# Engineering a nanobody against D,D-heptose 1,7-bisphosphate phosphatase

The target is bacterial D,D-heptose 1,7-bisphosphate phosphatase.

Target sequence: MASAQKRIAVFLDRDGTVNEDAEYLSDPNELKLIPGSGGAIRLINEAGLLAVVLTNQSGVARGYFSETQVGIVNKRLDLLLAQNQAKIDAYYYCPHHPTEGNAPYRVECDCRKPKTGMIKKAVKKLDIDPQISYMVGDKLSDLKMADAAGAKGILVRTGYGRNTELDIIKEGFSQTYKVSDNLLSAVHWILEDIKK

Starting nanobody, numbered sequentially rather than by an antibody scheme: QLQLVESGGGLVQAGGSLRLSCTASGSTFPMGWFRQGPGKEREFVAVIQLSGGLTYYVDSVKGRFTISRDNAKNTLYLQMNSLKSEDTAVYYCAALRLLDGIAIEYWGKGTRVTVSS

Co-folded model of the target and the binder:
Amino acid sequence: MASAQKRIAVFLDRDGTVNEDAEYLSDPNELKLIPGSGGAIRLINEAGLLAVVLTNQSGVARGYFSETQVGIVNKRLDLLLAQNQAKIDAYYYCPHHPTEGNAPYRVECDCRKPKTGMIKKAVKKLDIDPQISYMVGDKLSDLKMADAAGAKGILVRTGYGRNTELDIIKEGFSQTYKVSDNLLSAVHWILEDIKK
Amino acid sequence: QLQLVESGGGLVQAGGSLRLSCTASGSTFPMGWFRQGPGKEREFVAVIQLSGGLTYYVDSVKGRFTISRDNAKNTLYLQMNSLKSEDTAVYYCAALRLLDGIAIEYWGKGTRVTVSS
């Protein structure tokens, strides 16, 4: 039975949104929070919203690191966030790539952003209503996934975000989206938007 | 409503130069140029960030065209050098503007460039 109070989630890209992007990040000691991310996620927690990470990790398909190593980096992120009295409620990742890397990870899957497979898993597991939820990321694939799932997309200018603004003009993206300087600003906007 | 007004188009011989301008009626952040040649779909030409330090160009114009902006005048420029007949097109200005943080895309009406051989 679906709850009459389905959950609101803030879906989060990891690299470039929560933590500094280090291209194929695999060493947990290199993980660094973007300033303000801990406070932002604490605000999500305190508002009773779910903080859910959705991350493409094609480094697994490319053979740069294992799925176990993805878990180790996510565990390190938990530790850094706990120092800010913040937590991620769930992590989802896609280890695949359609054309690069090796079997069994070189495959056309349903979970690689902008496809919505990771959102669908989170929705089912956590009883989320995506149409009242948000996706915050620094890449066009994050905005496209949000649109495909019916969630509100927010582009942050951290990570690749300033390049993504140019990609949007170059390639076009006709759907409505919010632009924020960073995750903390995006979360402040989300908390005001929910009151409407 | 943001208005974008292009100017500077005209007739020029191959090898010549033109400078296009696009004046915005208010502040914007990324701005860019597109063009539509006879019988062709509109294509991307160049784009520039608010700061001016980040630009992209379509390969066919690299080294010949330079995009720039003057934020004090809300004006975008395209310096077009070494013009070729295939550069003949209507050139359109495009911009993104944030209204309460929501991105909205605006387009000008275009300025015609004709390159004669």
């Amino acid at each position: 039975m679906a709850s009459a109070q389905k959950r609101i989630a803030v879906f989060l890209d990891r690299d470039g949104t929560v933590n500094e992007d280090a291209e194929y990040l695999s060493d947990p000691n290199e993980l660094k929070l973007i300033p303000g991310s801990g406070g932002a996620i604490r605000l999500i927690n305190e508002a009773g919203l779910l903080a859910v990470v959705l991350t493409n990790q094609s480094g697994v398909a490319r053979g740069y690191f294992s799925e176990t190593q993805v878990g180790i980096v996510n565990k390190r992120l938990d530790l850094l966030l706990a120092q800010n009295q913040a937590k991620i409620d769930a992590y989802y990742y896609c280890p695949h790539h359609p054309t690069e890397g090796n079997a069994p990870y070189r495959v056309e899957c349903d979970c690689r952003k902008p496809k919505t497979g990771m959102i669908k898993k989170a929705v089912k597991k956590l009883d989320i209503d995506p149409q009242i939820s948000y996706m915050v990321g620094d890449k066009l694939s994050d905005l496209k996934m949000a649109d495909a799932a019916g969630a509100k997309g927010i582009l942050v200018r951290t990570g690749y975000g300033r390049n993504t603004e140019l990609d949007i003009i170059k390639e076009g993206f006709s759907q409505t989206y919010k632009v924020s300087d960073n995750l903390l600003s995006a979360v402040h906007w989300i908390l005001e938007d929910i009151k409407k | 409503q943001l208005q974008l007004v292009e100017s500077g188009g005209g007739l020029v011989q191959a090898g010549g130069s033109l400078r296009l301008s696009c004046t915005a009626s208010g502040s914007t952040f990324p701005m860019g140029w597109f063009r539509q040649g006879p019988g062709k779909e509109r294509e991307f030409v160049a784009v520039i960030q608010l700061s001016g330090g980040l630009t992209y160009y379509v390969d066919s114009v690299k080294g010949r065209f330079t995009i720039s902006r003057d934020n004090a005048k809300n004006t975008l420029y395209l310096q077009m050098n070494s013009l070729k007949s295939e550069d003949t097109a209507v050139y359109y200005c495009a911009a993104l503007r944030l209204l309460d943080g929501i991105a909205i895309e605006y387009w000008g009406k275009g300025t015609r460039v004709t390159v004669s051989s």

Every structure and binding outcome here is a computed prediction, not a measurement.

## The target's strand edge and nearby helix

Round 1 introduces I102L and A103V into the binder. I102 rests on target K178, while A103 packs against target Y177 and shares a backbone hydrogen bond with it. The variant's predicted grip is much looser than before. L102 only grazes target T176 and Y177, V103 loses the backbone bond, and binder F29 leaves target E165. The pair probably disturbs the alignment with the target's strand, and the starting design remains the current lead.

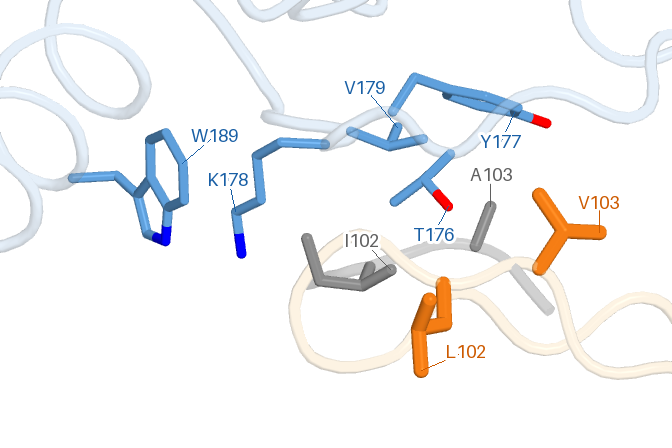
I102L and A103V near target T176 to V179 and W189, with old side chains gray, new ones orange and target residues blue. In every panel, a dashed line is a polar contact in that particular model; some don't hold up in repeat predictions, and the text doesn't count them.

Round 2 combines Y56G and G101S. Y56 hydrogen-bonds to target N163 and touches L166; G101 pairs with the backbone of target V179. Predicted binding holds roughly steady, and neither substitution is kept. G56 makes no lasting contact, but S101 retains the backbone bond and meets target K178. Binder D100 also bonds to K178, and binder Q49 packs against target R162, so the gains may offset the lost ring.

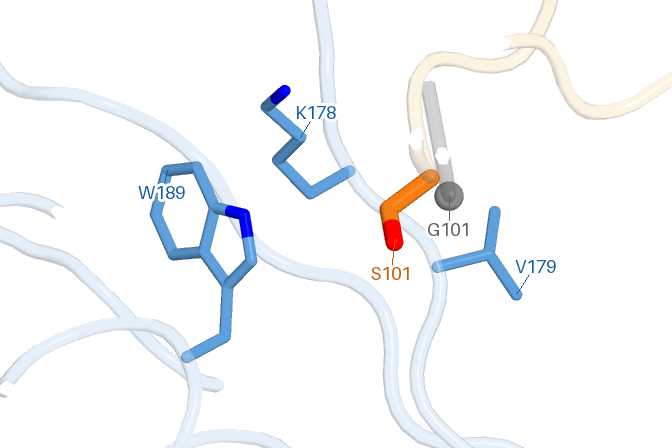
G101S beside target K178, V179 and W189.

Round 3 tests Q49L and G101L. Q49 hydrogen-bonds to target E165 and the R162 backbone and touches L166, while G101 pairs with target V179. The model suggests that the substitutions greatly hinder recognition. No reliable bound arrangement emerges. Leucine cannot make glutamine's side-chain hydrogen bonds and is much bulkier than glycine, so either change could be responsible.

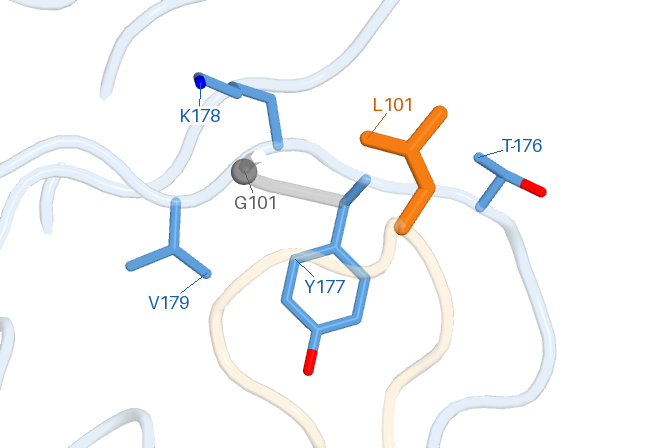
G101L, overlaid on the earlier design's pose, beside target T176 to V179.

Round 4 makes F29M and A103D. F29 lies against target E165, and A103 pairs with target Y177. The expected grip is far looser than the current lead's. Again the binder cannot be placed with confidence. A charge in the strand contact may be costly, but there are no modelled contacts to separate the two effects.

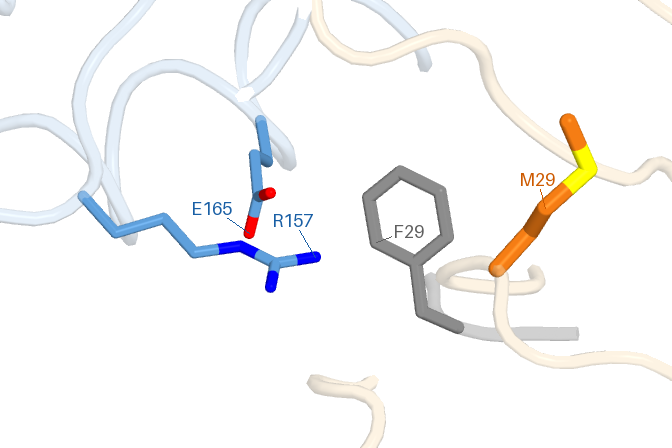
F29M, overlaid on the earlier design's pose, near target R157 and E165.

## From the helix through the loop to the strand

Round 5 pairs F29L with E105F. F29 touches target E165, whereas E105 has no stable partner. Predicted binding improves, and the variant becomes the current lead. F105 lies across target I168, I169, G172, F173 and S174, where the helix gives way to a loop, and binder L96 gains target I168. L29 only brushes target R157 and E165, binder P30 leaves target I169, and binder Y56 loses its bond to target N163. Covering a largely nonpolar patch with a ring plausibly outweighs these losses, although neither substitution is tested alone.

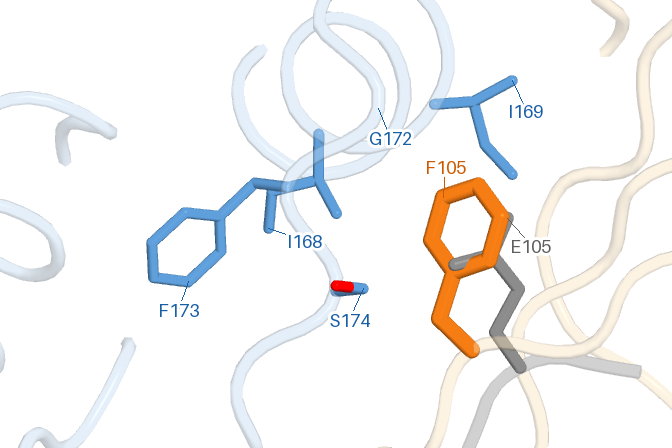
E105F with target I168, I169, G172, F173 and S174.

Round 6 applies I102L and A103V to this new background, where I102 still touches target K178 and A103 pairs with target Y177. The model suggests that they hinder recognition. This time the backbone bond survives, with L102 reaching target T176 as well as K178, and V103 adding target V179. However, binder L98 loses V179 and binder F105 loses target I168, so the new packing may come at its neighbours' expense.

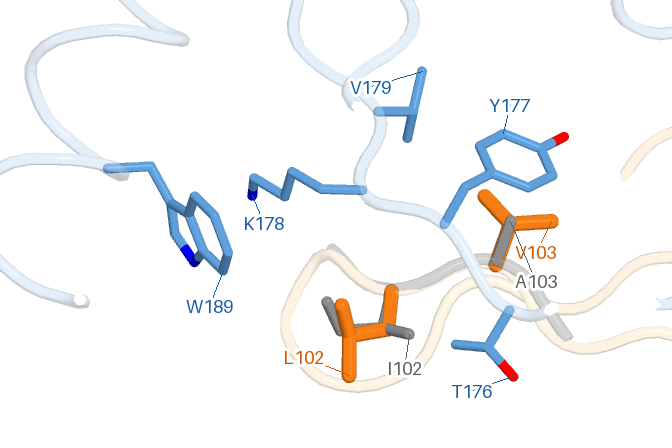
A103V and I102L near target T176 to V179 and W189.

Round 7 introduces L54Y and F105V. L54 rests on target N163 and L166, and F105 covers the junction of helix and loop. The variant's modelled grip is much looser. Y54 merely grazes target L166, and V105 keeps only target I169. Valine seems too short to span the patch, though the tyrosine may share the blame.

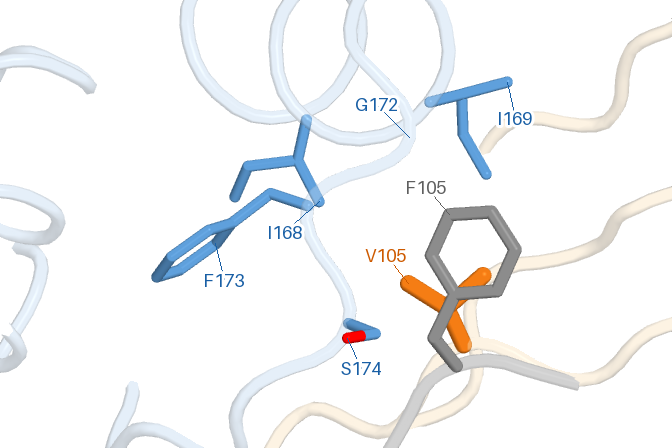
F105V with target I168, I169, G172, F173 and S174.

## The helix face and the strand beside it

Round 8 makes P30M and A95F. P30 packs against target E165 and L166, while A95 lightly touches target I169. Predicted binding deteriorates sharply against the current lead. M30 adds target I169, but F95 finds no steady partner. Binder Q49 loses both its bond to the target R162 backbone and its L166 contact, and binder L96 leaves target I168. The added bulk may shift the binder on the helix.

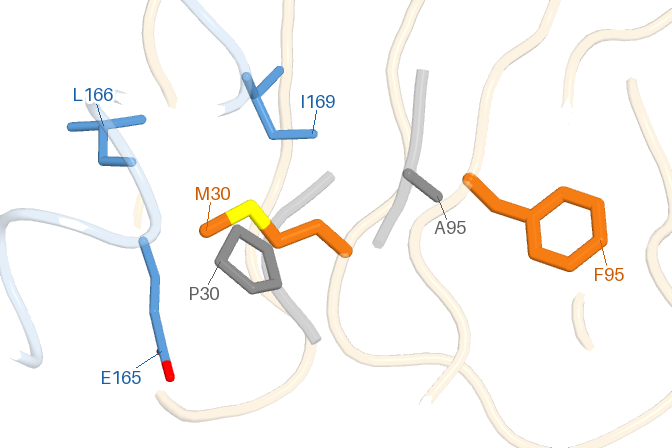
P30M and A95F near target E165, L166 and I169.

Round 9 tests P30H and A103F, replacing the proline on target E165 and L166 and the alanine paired with target Y177. The model suggests that recognition is greatly hindered. Yet H30 hydrogen-bonds to target E165 and reaches I169, while F103 keeps the backbone bond and touches target L155, E165, I168 and V179. These gains do not explain the result. One possible clue is that binder Q49 again loses its bond to target R162.

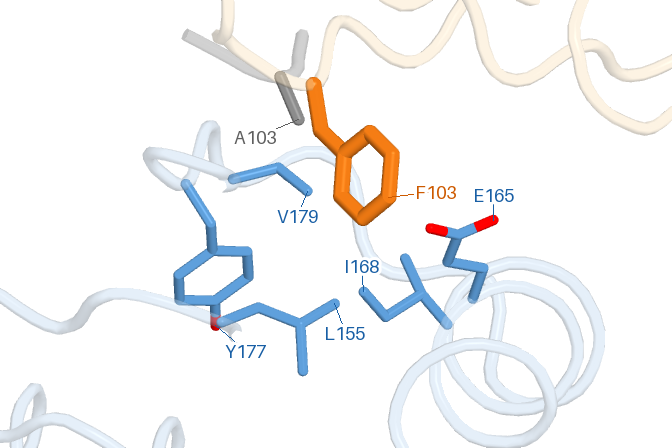
A103F among target L155, E165, I168, Y177 and V179.

Round 10 combines D100W and I102V. D100 skims target K178, and I102 packs against it. The predicted grip is looser than before. W100 makes no more of K178 than aspartate does, and V102 only brushes target T176 and Y177. The shorter side chain may give up useful packing along the lysine's hydrocarbon stem.

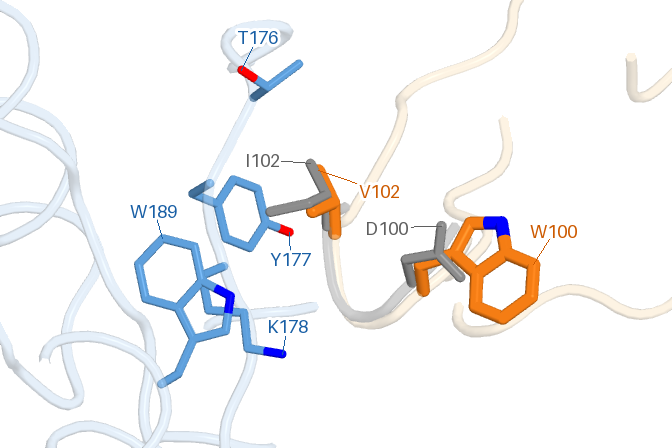
I102V and D100W near target T176, Y177, K178 and W189.

Round 11 introduces L54D and Y56R. In the current lead, L54 touches target N163 and L166, and Y56 rests on target K170. Computed binding improves, and both substitutions are carried forward. R56 forms a salt bridge with target D167, hydrogen-bonds to the N163 backbone and packs against L166. D54 makes only light contact with target N163 and L166. Arginine's long stem and charged tip appear to suit this partly nonpolar, partly acidic surface, but the gain belongs to the pair.

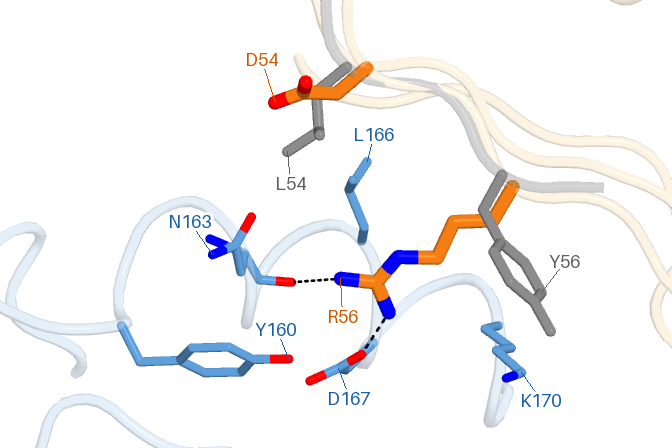
Y56R and L54D beside target Y160, N163, L166, D167 and K170.

Round 12 makes G32K and L98I. G32 lies just within reach of target I169, and L98 packs against target V179. The model suggests that the pair severely hinders recognition. It finds no dependable pose, so any explanation is tentative: a long, charged lysine may not fit where glycine faces the helix.

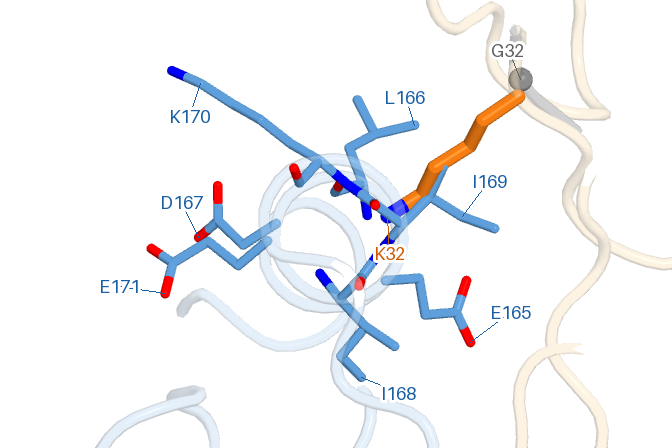
G32K, overlaid on the earlier design's pose, beside target E165 to E171.

## The flanks of the strand and the start of the helix

Round 13 tests L96T and I104H. L96 contacts target I168 and I169, while I104 grazes target T176. The variant's predicted grip is tighter, making it the current lead. H104 now packs against T176, and binder F34 gains target K170, although T96 only skims target I168, I169 and Y177. Histidine may suit the polar threonine, or the smaller residue at 96 may let its neighbours settle.

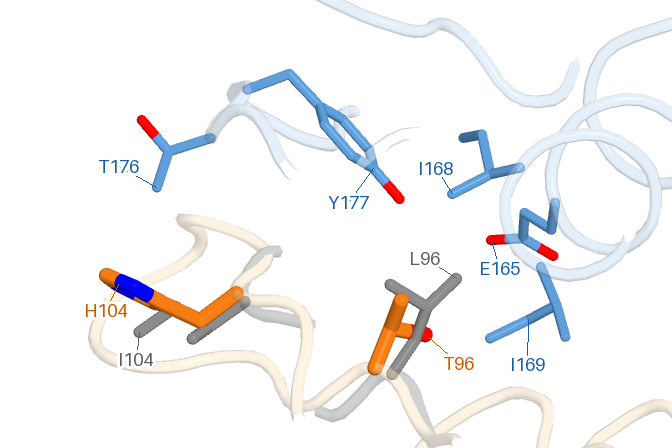
L96T and I104H near target E165, I168, I169, T176 and Y177.

Round 14 pairs D54L with L98E. D54 now packs against target L166, and L98 against target V179. Predicted binding deteriorates relative to the current lead. L54 touches target N163 and L166, binder R56 gains a hydrogen bond to target Y160, and E98 trades V179 for a salt bridge with target R157. The new bonds apparently do not repay the loss of the aspartate, the V179 packing, or both.

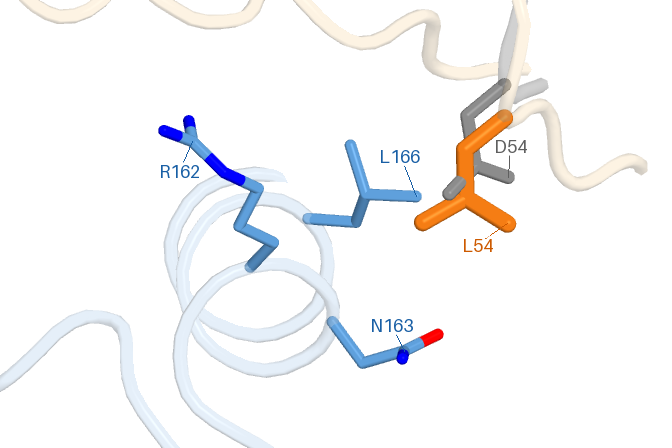
D54L beside target R162, N163 and L166.

Round 15 combines D54L and A103V, changing the aspartate on target L166 and the alanine paired with target Y177. The model suggests that this hinders recognition. Both positions keep their contacts, and V103 adds target V179. Binder P30 and T96 gain target I169, and binder R56 bonds to target Y160. The contacts do not account for the decline.

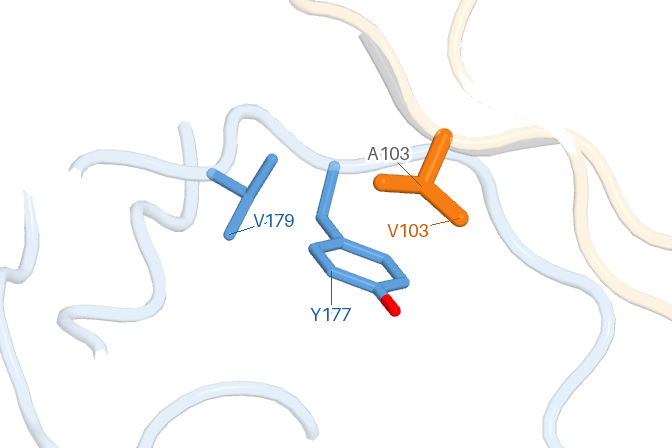
A103V beside target Y177 and V179.

Round 16 makes L98E and A103V, whose original residues touch target V179 and Y177 respectively. The expected grip is about the same as before, and the current lead stays. E98 forms a salt bridge with target R157 while retaining V179, and V103 keeps its Y177 contacts and also touches V179. Each substitution fares worse when paired with D54L, which suggests, without isolating it, a preference for aspartate at 54.

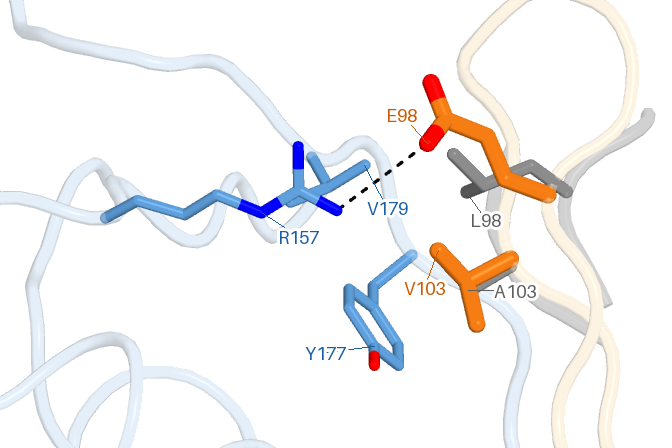
A103V and L98E near target R157, Y177 and V179.

Round 17 introduces Q49F and A103V. Q49 bonds to the target R162 backbone and touches L166, while A103 pairs with target Y177. Predicted binding deteriorates sharply. F49 packs against target E165 and L166 but cannot supply the hydrogen bond. V103 again adds target V179, and binder F105 loses target I168. Because A103V is tolerated alongside L98E, losing the glutamine is the likelier cause.

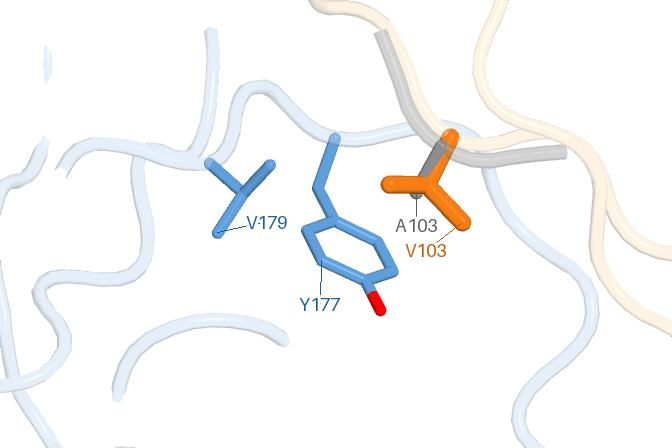
A103V with target Y177 and V179.

## The whole interface

The best design is the one from round 13, carrying F29L, L54D, Y56R, L96T, I104H and E105F. It is predicted to bind far better than the starting nanobody, and its interface is modelled with confidence.

Final sequence: QLQLVESGGGLVQAGGSLRLSCTASGSTLPMGWFRQGPGKEREFVAVIQLSGGDTRYVDSVKGRFTISRDNAKNTLYLQMNSLKSEDTAVYYCAATRLLDGIAHFYWGKGTRVTVSS

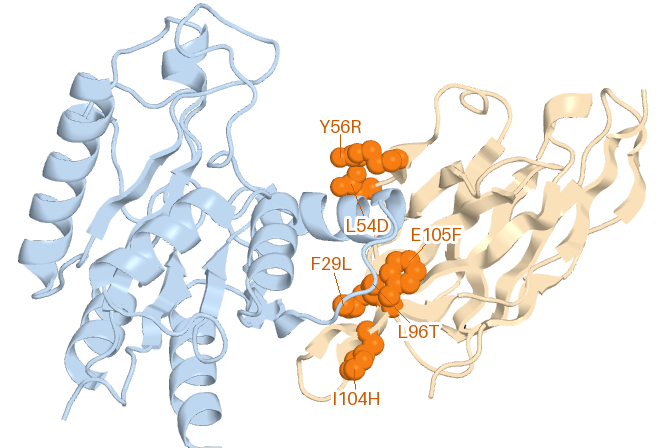
The final complex, with the target pale blue, the binder pale orange and side chains that differ from the start shown as orange spheres.

The predictions favor a binder that holds the target's helix, loop and strand together. On the helix, nonpolar binder residues P30, F34, F44 and V47 collectively cover target E165, L166, I169 and K170. Beside them, the preferred side chains are polar: glutamine at 49 to bond with the target R162 backbone, and aspartate at 54 together with arginine at 56. In the final model, R56 bonds to target N163 and packs against L166, while its earlier salt bridge is not retained.

Along the strand, the predictions favor backbone pairing of binder G101 and A103 with target V179 and Y177. Small side chains serve there, with serine at 101 and valine at 103 each tolerated in one combination. Binder L98, I102 and H104 supply the packing around them, with H104 favored in company with T96. At the loop, a broad nonpolar ring at 105 is favored, spanning target I168, I169 and G172 to S174.

The paired substitutions argue for avoiding bulk at binder positions 30, 32 and 95, nonpolar replacements at 49 and 54, leucine or valine at 102, a charge or ring at 103, and a short side chain at 105. Added contacts alone are a poor guide: the predictions favor those that leave the Q49 hydrogen bond and the strand pairing intact.